Designing a minibinder against a LAGLIDADG homing endonuclease domain protein

The binder covers a mostly helical surface near the C-terminus of its target, a LAGLIDADG homing endonuclease domain-containing protein from a Chloroflexota bacterium. This surface mixes nonpolar side chains with charged ones and takes in neighboring loops.

Target sequence: MSGVKKPRARRYRRHVPVEEDKRIRGYRTLELEWSELMAYVVGLLATDGCLSSDRRHIILTSRDRELVETFLTCLGRPIKYTVGRTRRGKRAYYAQFSDVTFYDWLLARGLTPRKSLTLGAIDVPNAFLIPLARGLLDGDGSVCVFRNRPTRAKYPNYEYERLWVFFLSASRSHIDWLRGRIKELVGLNGHVERIVRRKRHDLFRLKYGKRESIVLLRLLYSDPNAPCLDRKRRKWIDYAVRNLCAEGGT

Starting binder, 67 residues: MEFSLDEKLNLAISLYYLLKNAGKSKKEIKKEVRKFLKKQGIKKKDFLKAAEYHNKQSPDKDPLIFD

Co-folded model of the target and the binder:
């Protein structure tokens, strides 16, 4: 048997089996149940997703190609998406498909059409809060690393880095829910900032300072097998390698 | 905050895949991961055991291969 197939798995990217026309044209292999993969997908949909008013189509839109590809990989769907442009001419990537049972499953757990202002709690089990939060962070959050070099050069090799994490939403109730769940399960307080915009709805930002961000990012990005947006996770890994892992004590 | 050995091993595995996904050569990846292991005082045998466990948890994924 010379043709033994090696596993060629990329971290969270996989090839979708091609066995039937139905499976090719939109078959999802991810089961409709809570799992680490499903929780991450729900987090992406809560931020960059759209449930169409026809109760049939699920759409993920991002300017980040990797996020769209990871979304499809987690679902076990073909890596097929459309490249288009926003109203401001910027490139965007669109994954759209029909999946009525998945649509209904998402509705039952708190995702709704037109969710930007009305999203509230997501009905997620405690065991899956962390992968859900990773999806929320990768979708609409930020990992901010800022290196500060002293302009006064008494100690020219002296530098220090700042770190914070935030989640962003147009829905105050969703942000308050997220803060509460993280406080209960992780013990982090954070704080919510209101961002007032002229002639637009307010935005709400759940922000964690350096100490709390370190705890949170360890939980969100420590598992090398977990799906994530590499661009954001790299910021954490680089920060941790430089700042938190002391040289081996001999 | 102190990182446990398990957390440091997970960081080493993450570093391996970040470099690989960035298109670094096998030699460059080995060099950088070995540098991190030495800096952290991580024995090669402990890293190899963590890599073996990682590969078993993800049989359909690109395995971590480290000499």
């Amino acid at each position: 048997m010379s043709g033994v197939k090696k596993p060629r798995a990329r971290r969270y990217r996989r090839h979708v089996p091609v066995e039937e026309d139905k499976r090719i044209r939109g078959y999802r292999t991810l089961e409709l149940e809570w799992s680490e993969l499903m929780a991450y997908v729900v987090g992406l949909l809560a931020t960059d997703g759209c449930l169409s008013s026809d109760r049939r189509h699920i759409i993920l839109t991002s300017r980040d190609r990797e996020l769209v590809e990871t979304f499809l990989t987690c679902l076990g769907r073909p890596i097929k998406y459309t490249v288009g442009r926003t109203r401001r001419g910027k490139r965007a990537y669109y994954a759209q498909f029909s999946d009525v049972t998945f649509y209904d499953w998402l509705l039952a757990r708190g995702l709704t059409p037109r969710k930007s202002l009305t999203l509230g709690a997501i009905d997620v089990p405690n065991a899956f809060l962390i992968p859900l939060a990773r999806g929320l962070l990768d979708g609409d959050g930020s990992v901010c690393v800022f290196r500060n070099r002293p302009t006064r050069a008494k100690y020219p090799n002296y530098e220090y880095e700042r770190l914070w994490v935030f989640f962003l939403s147009a829905s105050r109730s969703h942000i308050d829910w997220l803060r509460g769940r993280i406080k209960e399960l992780v013990g982090l307080n954070g704080h919510v900032e209101r961002i007032v915009r002229r002639k637009r709805h307010d935005l709400f930002r759940l922000k964690y300072g350096k100490r709390e961000s370190i705890v949170l990012l360890r939980l969100l990005y420590s598992d090398p097998n977990a799906p994530c947006l590499d661009r954001k996770r790299r910021k954490w890994i680089d920060y941790a390698v430089r700042n938190l892992c002391a040289e081996g004590g001999t | 905050m102190e990182f446990s050995l398990d957390e440091k091993l997970n960081l080493a595995i993450s570093l391996y895949y970040l470099l690989k996904n960035a298109g670094k050569s096998k030699k460059e990846i080995k060099k950088e991961v070995r540098k991190f292991l030495k800096k952290q005082g991580i024995k090669k045998k402990d890293f190899l055991k963590a890599a073996e466990y990682h590969n078993k948890q993800s049989p359909d994924k690109d395995p971590l291969i480290f000499d």

The binder's first helix lies across target residues R218, P224, R233, I237 and A240. Its second helix reaches target V241 and C245, and its third meets the loop at P224 and N225. All structures and outcomes here are computed by a model, and none is measured in an experiment. Each variant is compared with the template, meaning the best design so far. Edited residues always belong to the binder.

1. In the first helix, L15 has no steady target contact, while L18 rests against target R234 and I237. Is L15Y/L18M predicted to make this a better binder? Yes, a far better one. Y15 reaches target V241, and M18 adds target D238 to the leucine's contacts. Binder L11 also meets V241, although K39 and Q40 lose contacts with the target's tail. The longer side chains plausibly cover more of the target helix, but neither edit can be credited alone. Both enter the template.

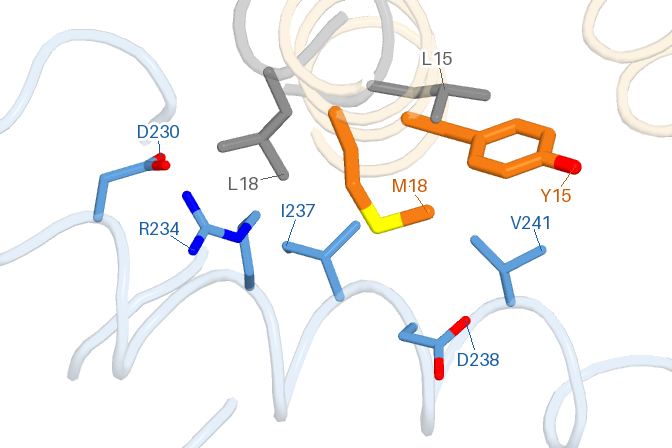
L15Y/L18M beside target R234, I237, D238 and V241, with old side chains in gray, new ones in orange and target residues in blue. In every panel, a dashed line is a polar contact in that particular model; some don't hold up in repeat predictions, and the text doesn't count them.

2. F3, in the binder's opening loop, nestles against target R218, W236 and L244. Does F3M reduce the predicted hold on the target? Yes, the hold is reduced. M3 keeps R218 and L244 but loses W236, which suggests that it fills the site less well in this template. F3 stays.

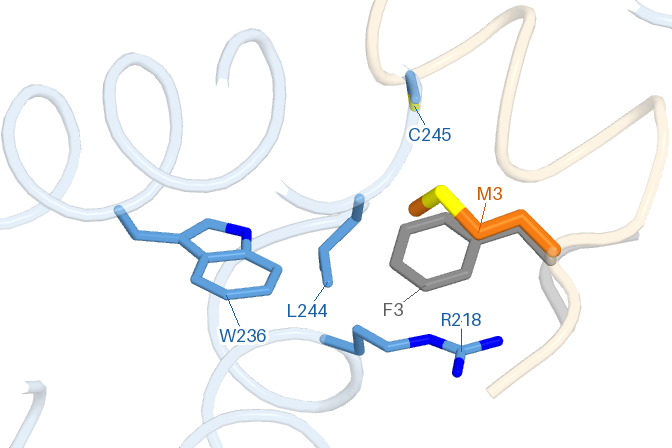
F3M with target R218, W236, L244 and C245.

3. K39, in the second helix, has no lasting target contact in the current template. Would K39A make predicted binding worse or better? Worse. Alanine makes no steady contact either, so the contacts do not explain the loss. K39 stays.

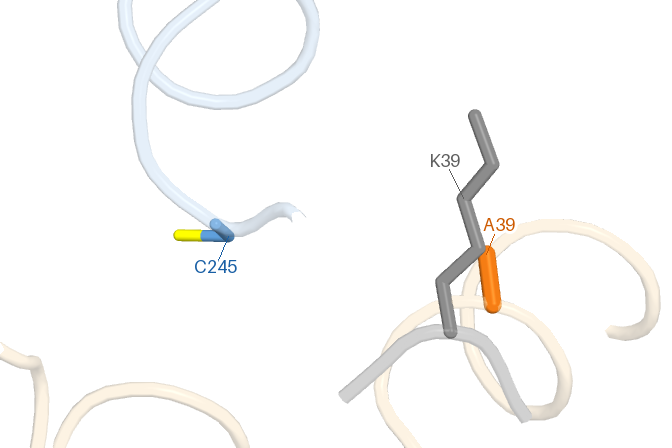
K39A near target C245.

4. What is the predicted verdict on F3E, which replaces the ring lying against target R218, W236 and L244? Strongly unfavorable: much weaker binding. The model cannot place the variant with confidence. Although glutamate could in principle pair with R218, burying its charge beside tryptophan and leucine is probably too costly. The template is unchanged.

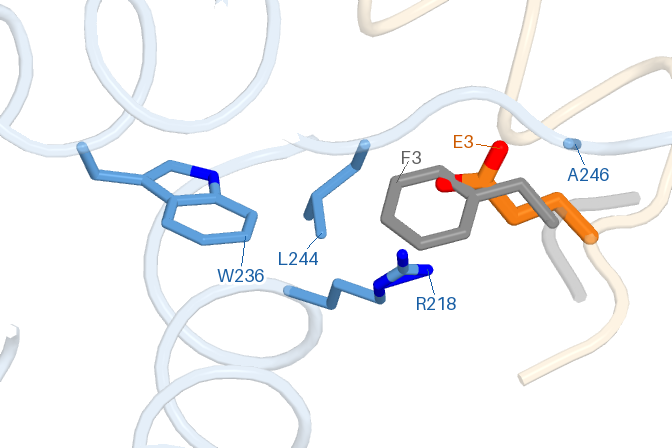
F3E with target R218, W236, L244 and A246.

5. E7, in the first helix, forms a salt bridge with target R218. Suppose E7K is introduced: what happens to predicted binding? It weakens greatly, and no reliable pose emerges. The likely cause is the loss of the bridge, perhaps compounded by setting a positive charge beside arginine. E7 stays.

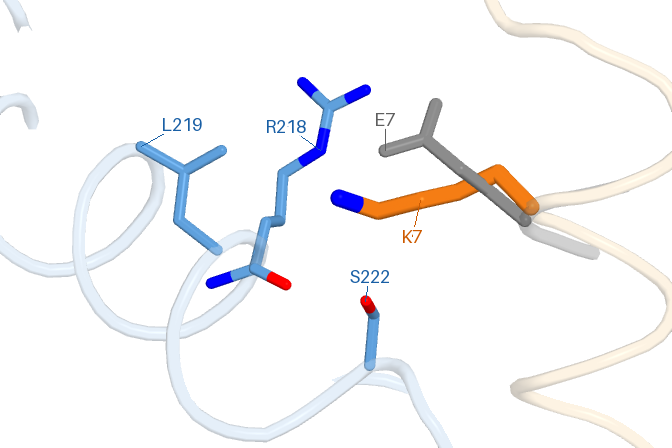
E7K, laid onto the earlier design's pose, with target R218, L219 and S222.

6. Q40, in the second helix, leans on target C245. Is Q40T expected to give a better binder? Yes, it is. T40 has no steady target contact in this model, so no new interaction accounts for the gain. A shorter side chain may simply be easier to accommodate here. Q40T is carried forward.

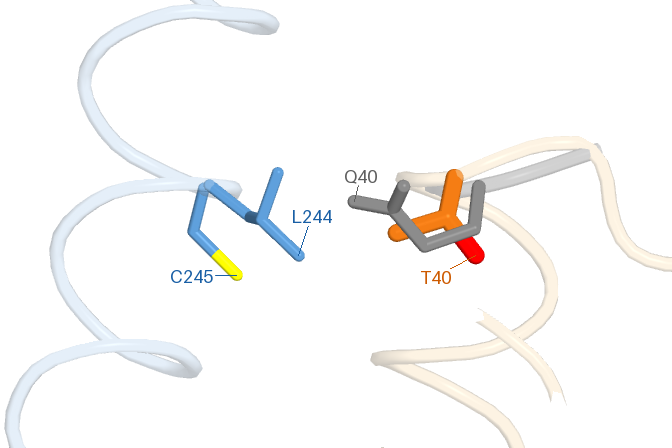
Q40T near target L244 and C245.

7. P59 sits in the loop after the third helix, without a steady target contact. Does P59L loosen the predicted hold? No, the hold becomes firmer. L59 also stays clear of the target, but contacts change elsewhere. Binder F3 gains target A240, and N10 gains a hydrogen bond to the backbone of target S222. Binder L11 loses V241, while S14 loses I237 and trades its hydrogen bond to R233 for packing. Removing proline's backbone constraint may let the binder settle differently. P59L joins the template.

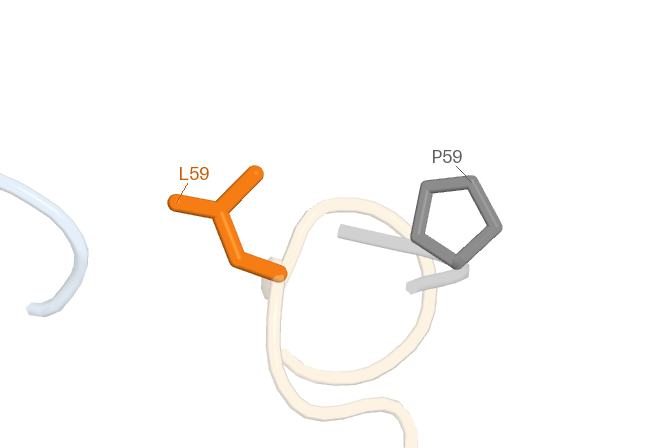
P59L, with the old binder laid onto the new pose and no target residue close enough to draw.

8. E7 still pairs with target R218. Would E7Q make modelled binding worse or better? Far worse. Q7 only grazes R218. Glutamine is close to glutamate in size and can form hydrogen bonds, so the negative charge appears to be what matters. E7 is retained.

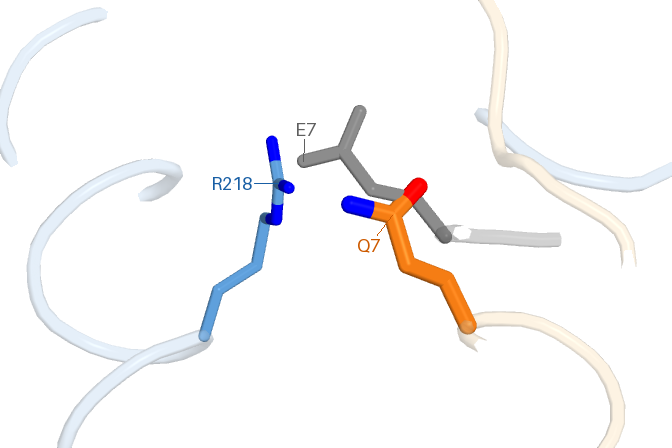
E7Q with target R218.

9. K39 now lies against target V241 and forms a backbone-to-backbone hydrogen bond with target E247. What is the predicted verdict on K39A in this setting? Unfavorable: weaker binding. A39 just brushes target C245, A246 and E247. Losing lysine's long aliphatic stem may contribute, but cannot be the whole explanation, since the edit also hurts in variant 3, where K39 has no steady contact. K39 stays.

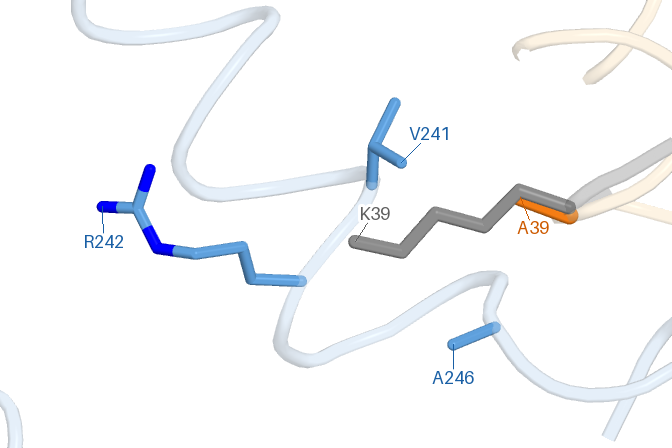
K39A with target V241, R242 and A246.

10. E2, in the opening loop, makes only glancing contact with target R218 and T250. Suppose E2N is introduced: what happens to predicted binding? Little changes. N2 skims target R218 and L244, and the position seems too peripheral for its charge to count. The template keeps E2.

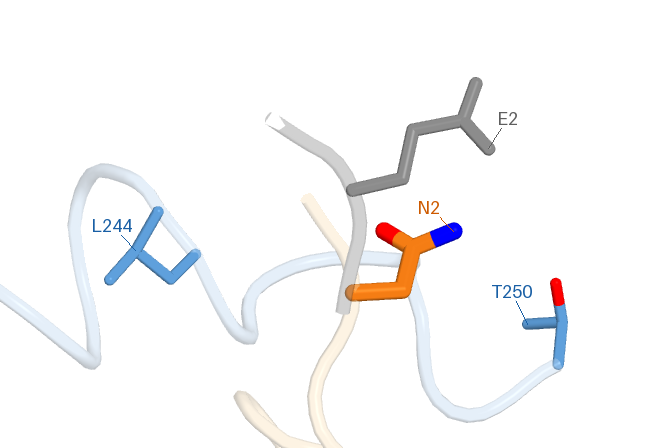
E2N near target L244 and T250.

11. E7I puts a branched, nonpolar side chain in place of the glutamate bridging to target R218. Is this predicted to be a better binder? No, a far worse one, with no trustworthy pose. Positive, neutral polar and nonpolar replacements all fare badly, which points to their shared loss of the salt bridge. E7 stays.

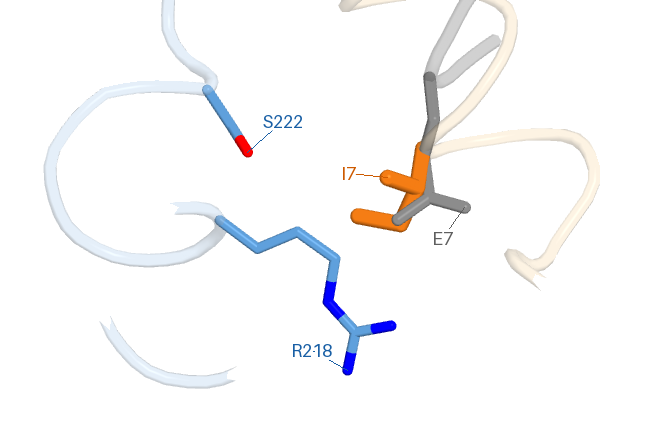
E7I with target R218 and S222.

12. K38, in the second helix, has only a faint contact with target E247. Does K38R reduce the computed hold? No, the hold is essentially unaffected. R38 finds no steady partner, consistent with a conservative swap at the rim of the interface. The template keeps K38.

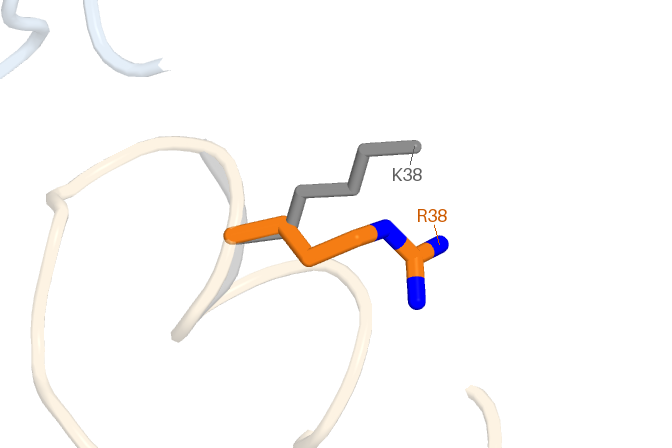
K38R, with no target residue close enough to draw.

13. With Q40T and P59L in the template, F3 touches target R218, W236, A240, L244 and C245. Would F3M now make predicted binding worse or better? Better. M3 gives up C245 but keeps the rest, including W236, and adds a backbone-to-backbone hydrogen bond with L244. The backbone of binder M1 also forms a hydrogen bond to R218. The contrast with variant 2 suggests that flexible methionine suits this site when the surrounding pose lets it reach W236. F3M is carried forward.

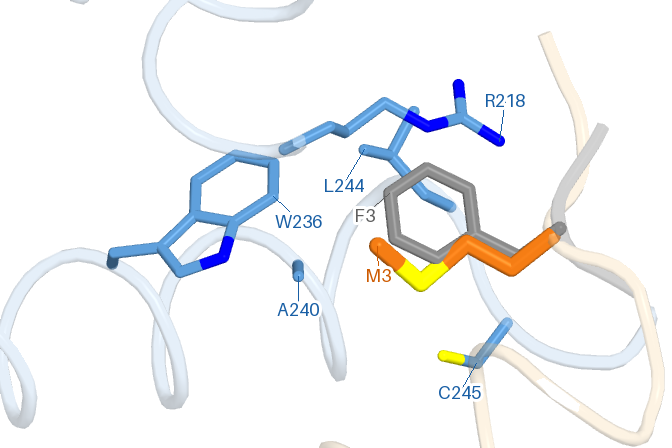
F3M with target R218, W236, A240, L244 and C245.

14. I13, in the first helix, sits against target P224. What is the predicted verdict on I13A? Indifferent: no real change. A13 still touches P224, although the pose shifts and the hydrogen bonds from binder N10 to target S222 and from binder H54 to target N225 disappear. A large side chain seems unnecessary here. The template keeps I13.

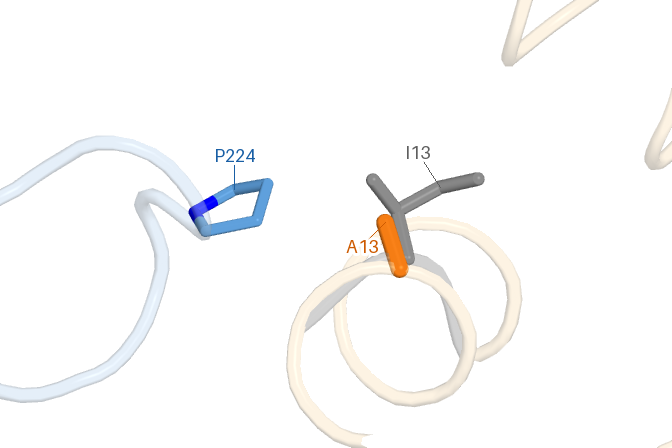
I13A beside target P224, with the old binder laid onto the new pose.

15. K39 rests on target V241, and Q57, in the third helix, lightly touches target N225. Suppose K39A/Q57H is introduced: what happens to predicted binding? It weakens. A39 only grazes target V241 and C245, and H57 has no steady contact, though binder Y15 gains target R234. The result fits the earlier K39A losses, but the effect of Q57H cannot be separated out. Neither edit is kept.

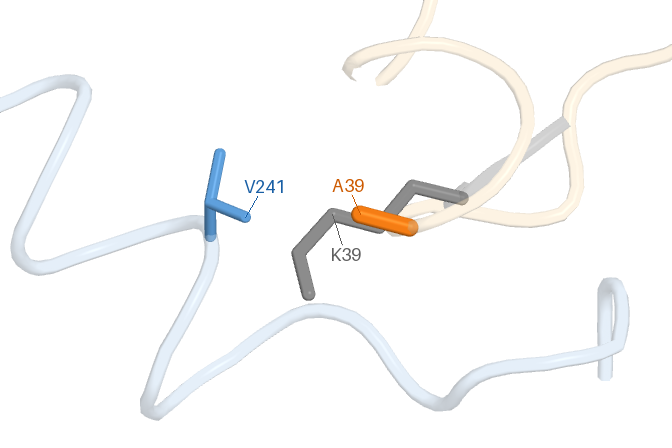
K39A, from the K39A/Q57H variant, near target V241.

The best design overall is variant 13, which carries F3M/L15Y/L18M/Q40T/P59L. It is predicted to bind far better than the starting design, with a confidently modelled interface.

Final sequence: MEMSLDEKLNLAISYYYMLKNAGKSKKEIKKEVRKFLKKTGIKKKDFLKAAEYHNKQSLDKDPLIFD

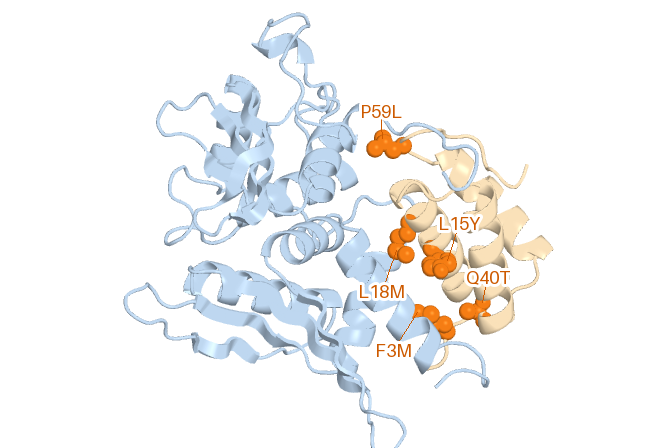
The final complex, with the target in pale blue, the binder in pale orange and side chains that differ from the start as orange spheres.

The predictions favor, above all, glutamate at binder position 7 facing target R218, and a nonpolar side chain at position 3 that reaches target W236 and L244. Whether phenylalanine or methionine serves better there depends on the rest of the binder. Binder L11, M18 and F36 cover the target stretch around I237, A240 and V241, with K39 and T40 also meeting V241 in the final model. Y15 and M18 are favored as a pair, although Y15 has no steady contact in that model, and L59 appears to help indirectly. Positions 2, 13 and 38 tolerate the edits tried. The predictions argue against removing the negative charge at position 7, placing one at position 3, or shortening K39 to alanine.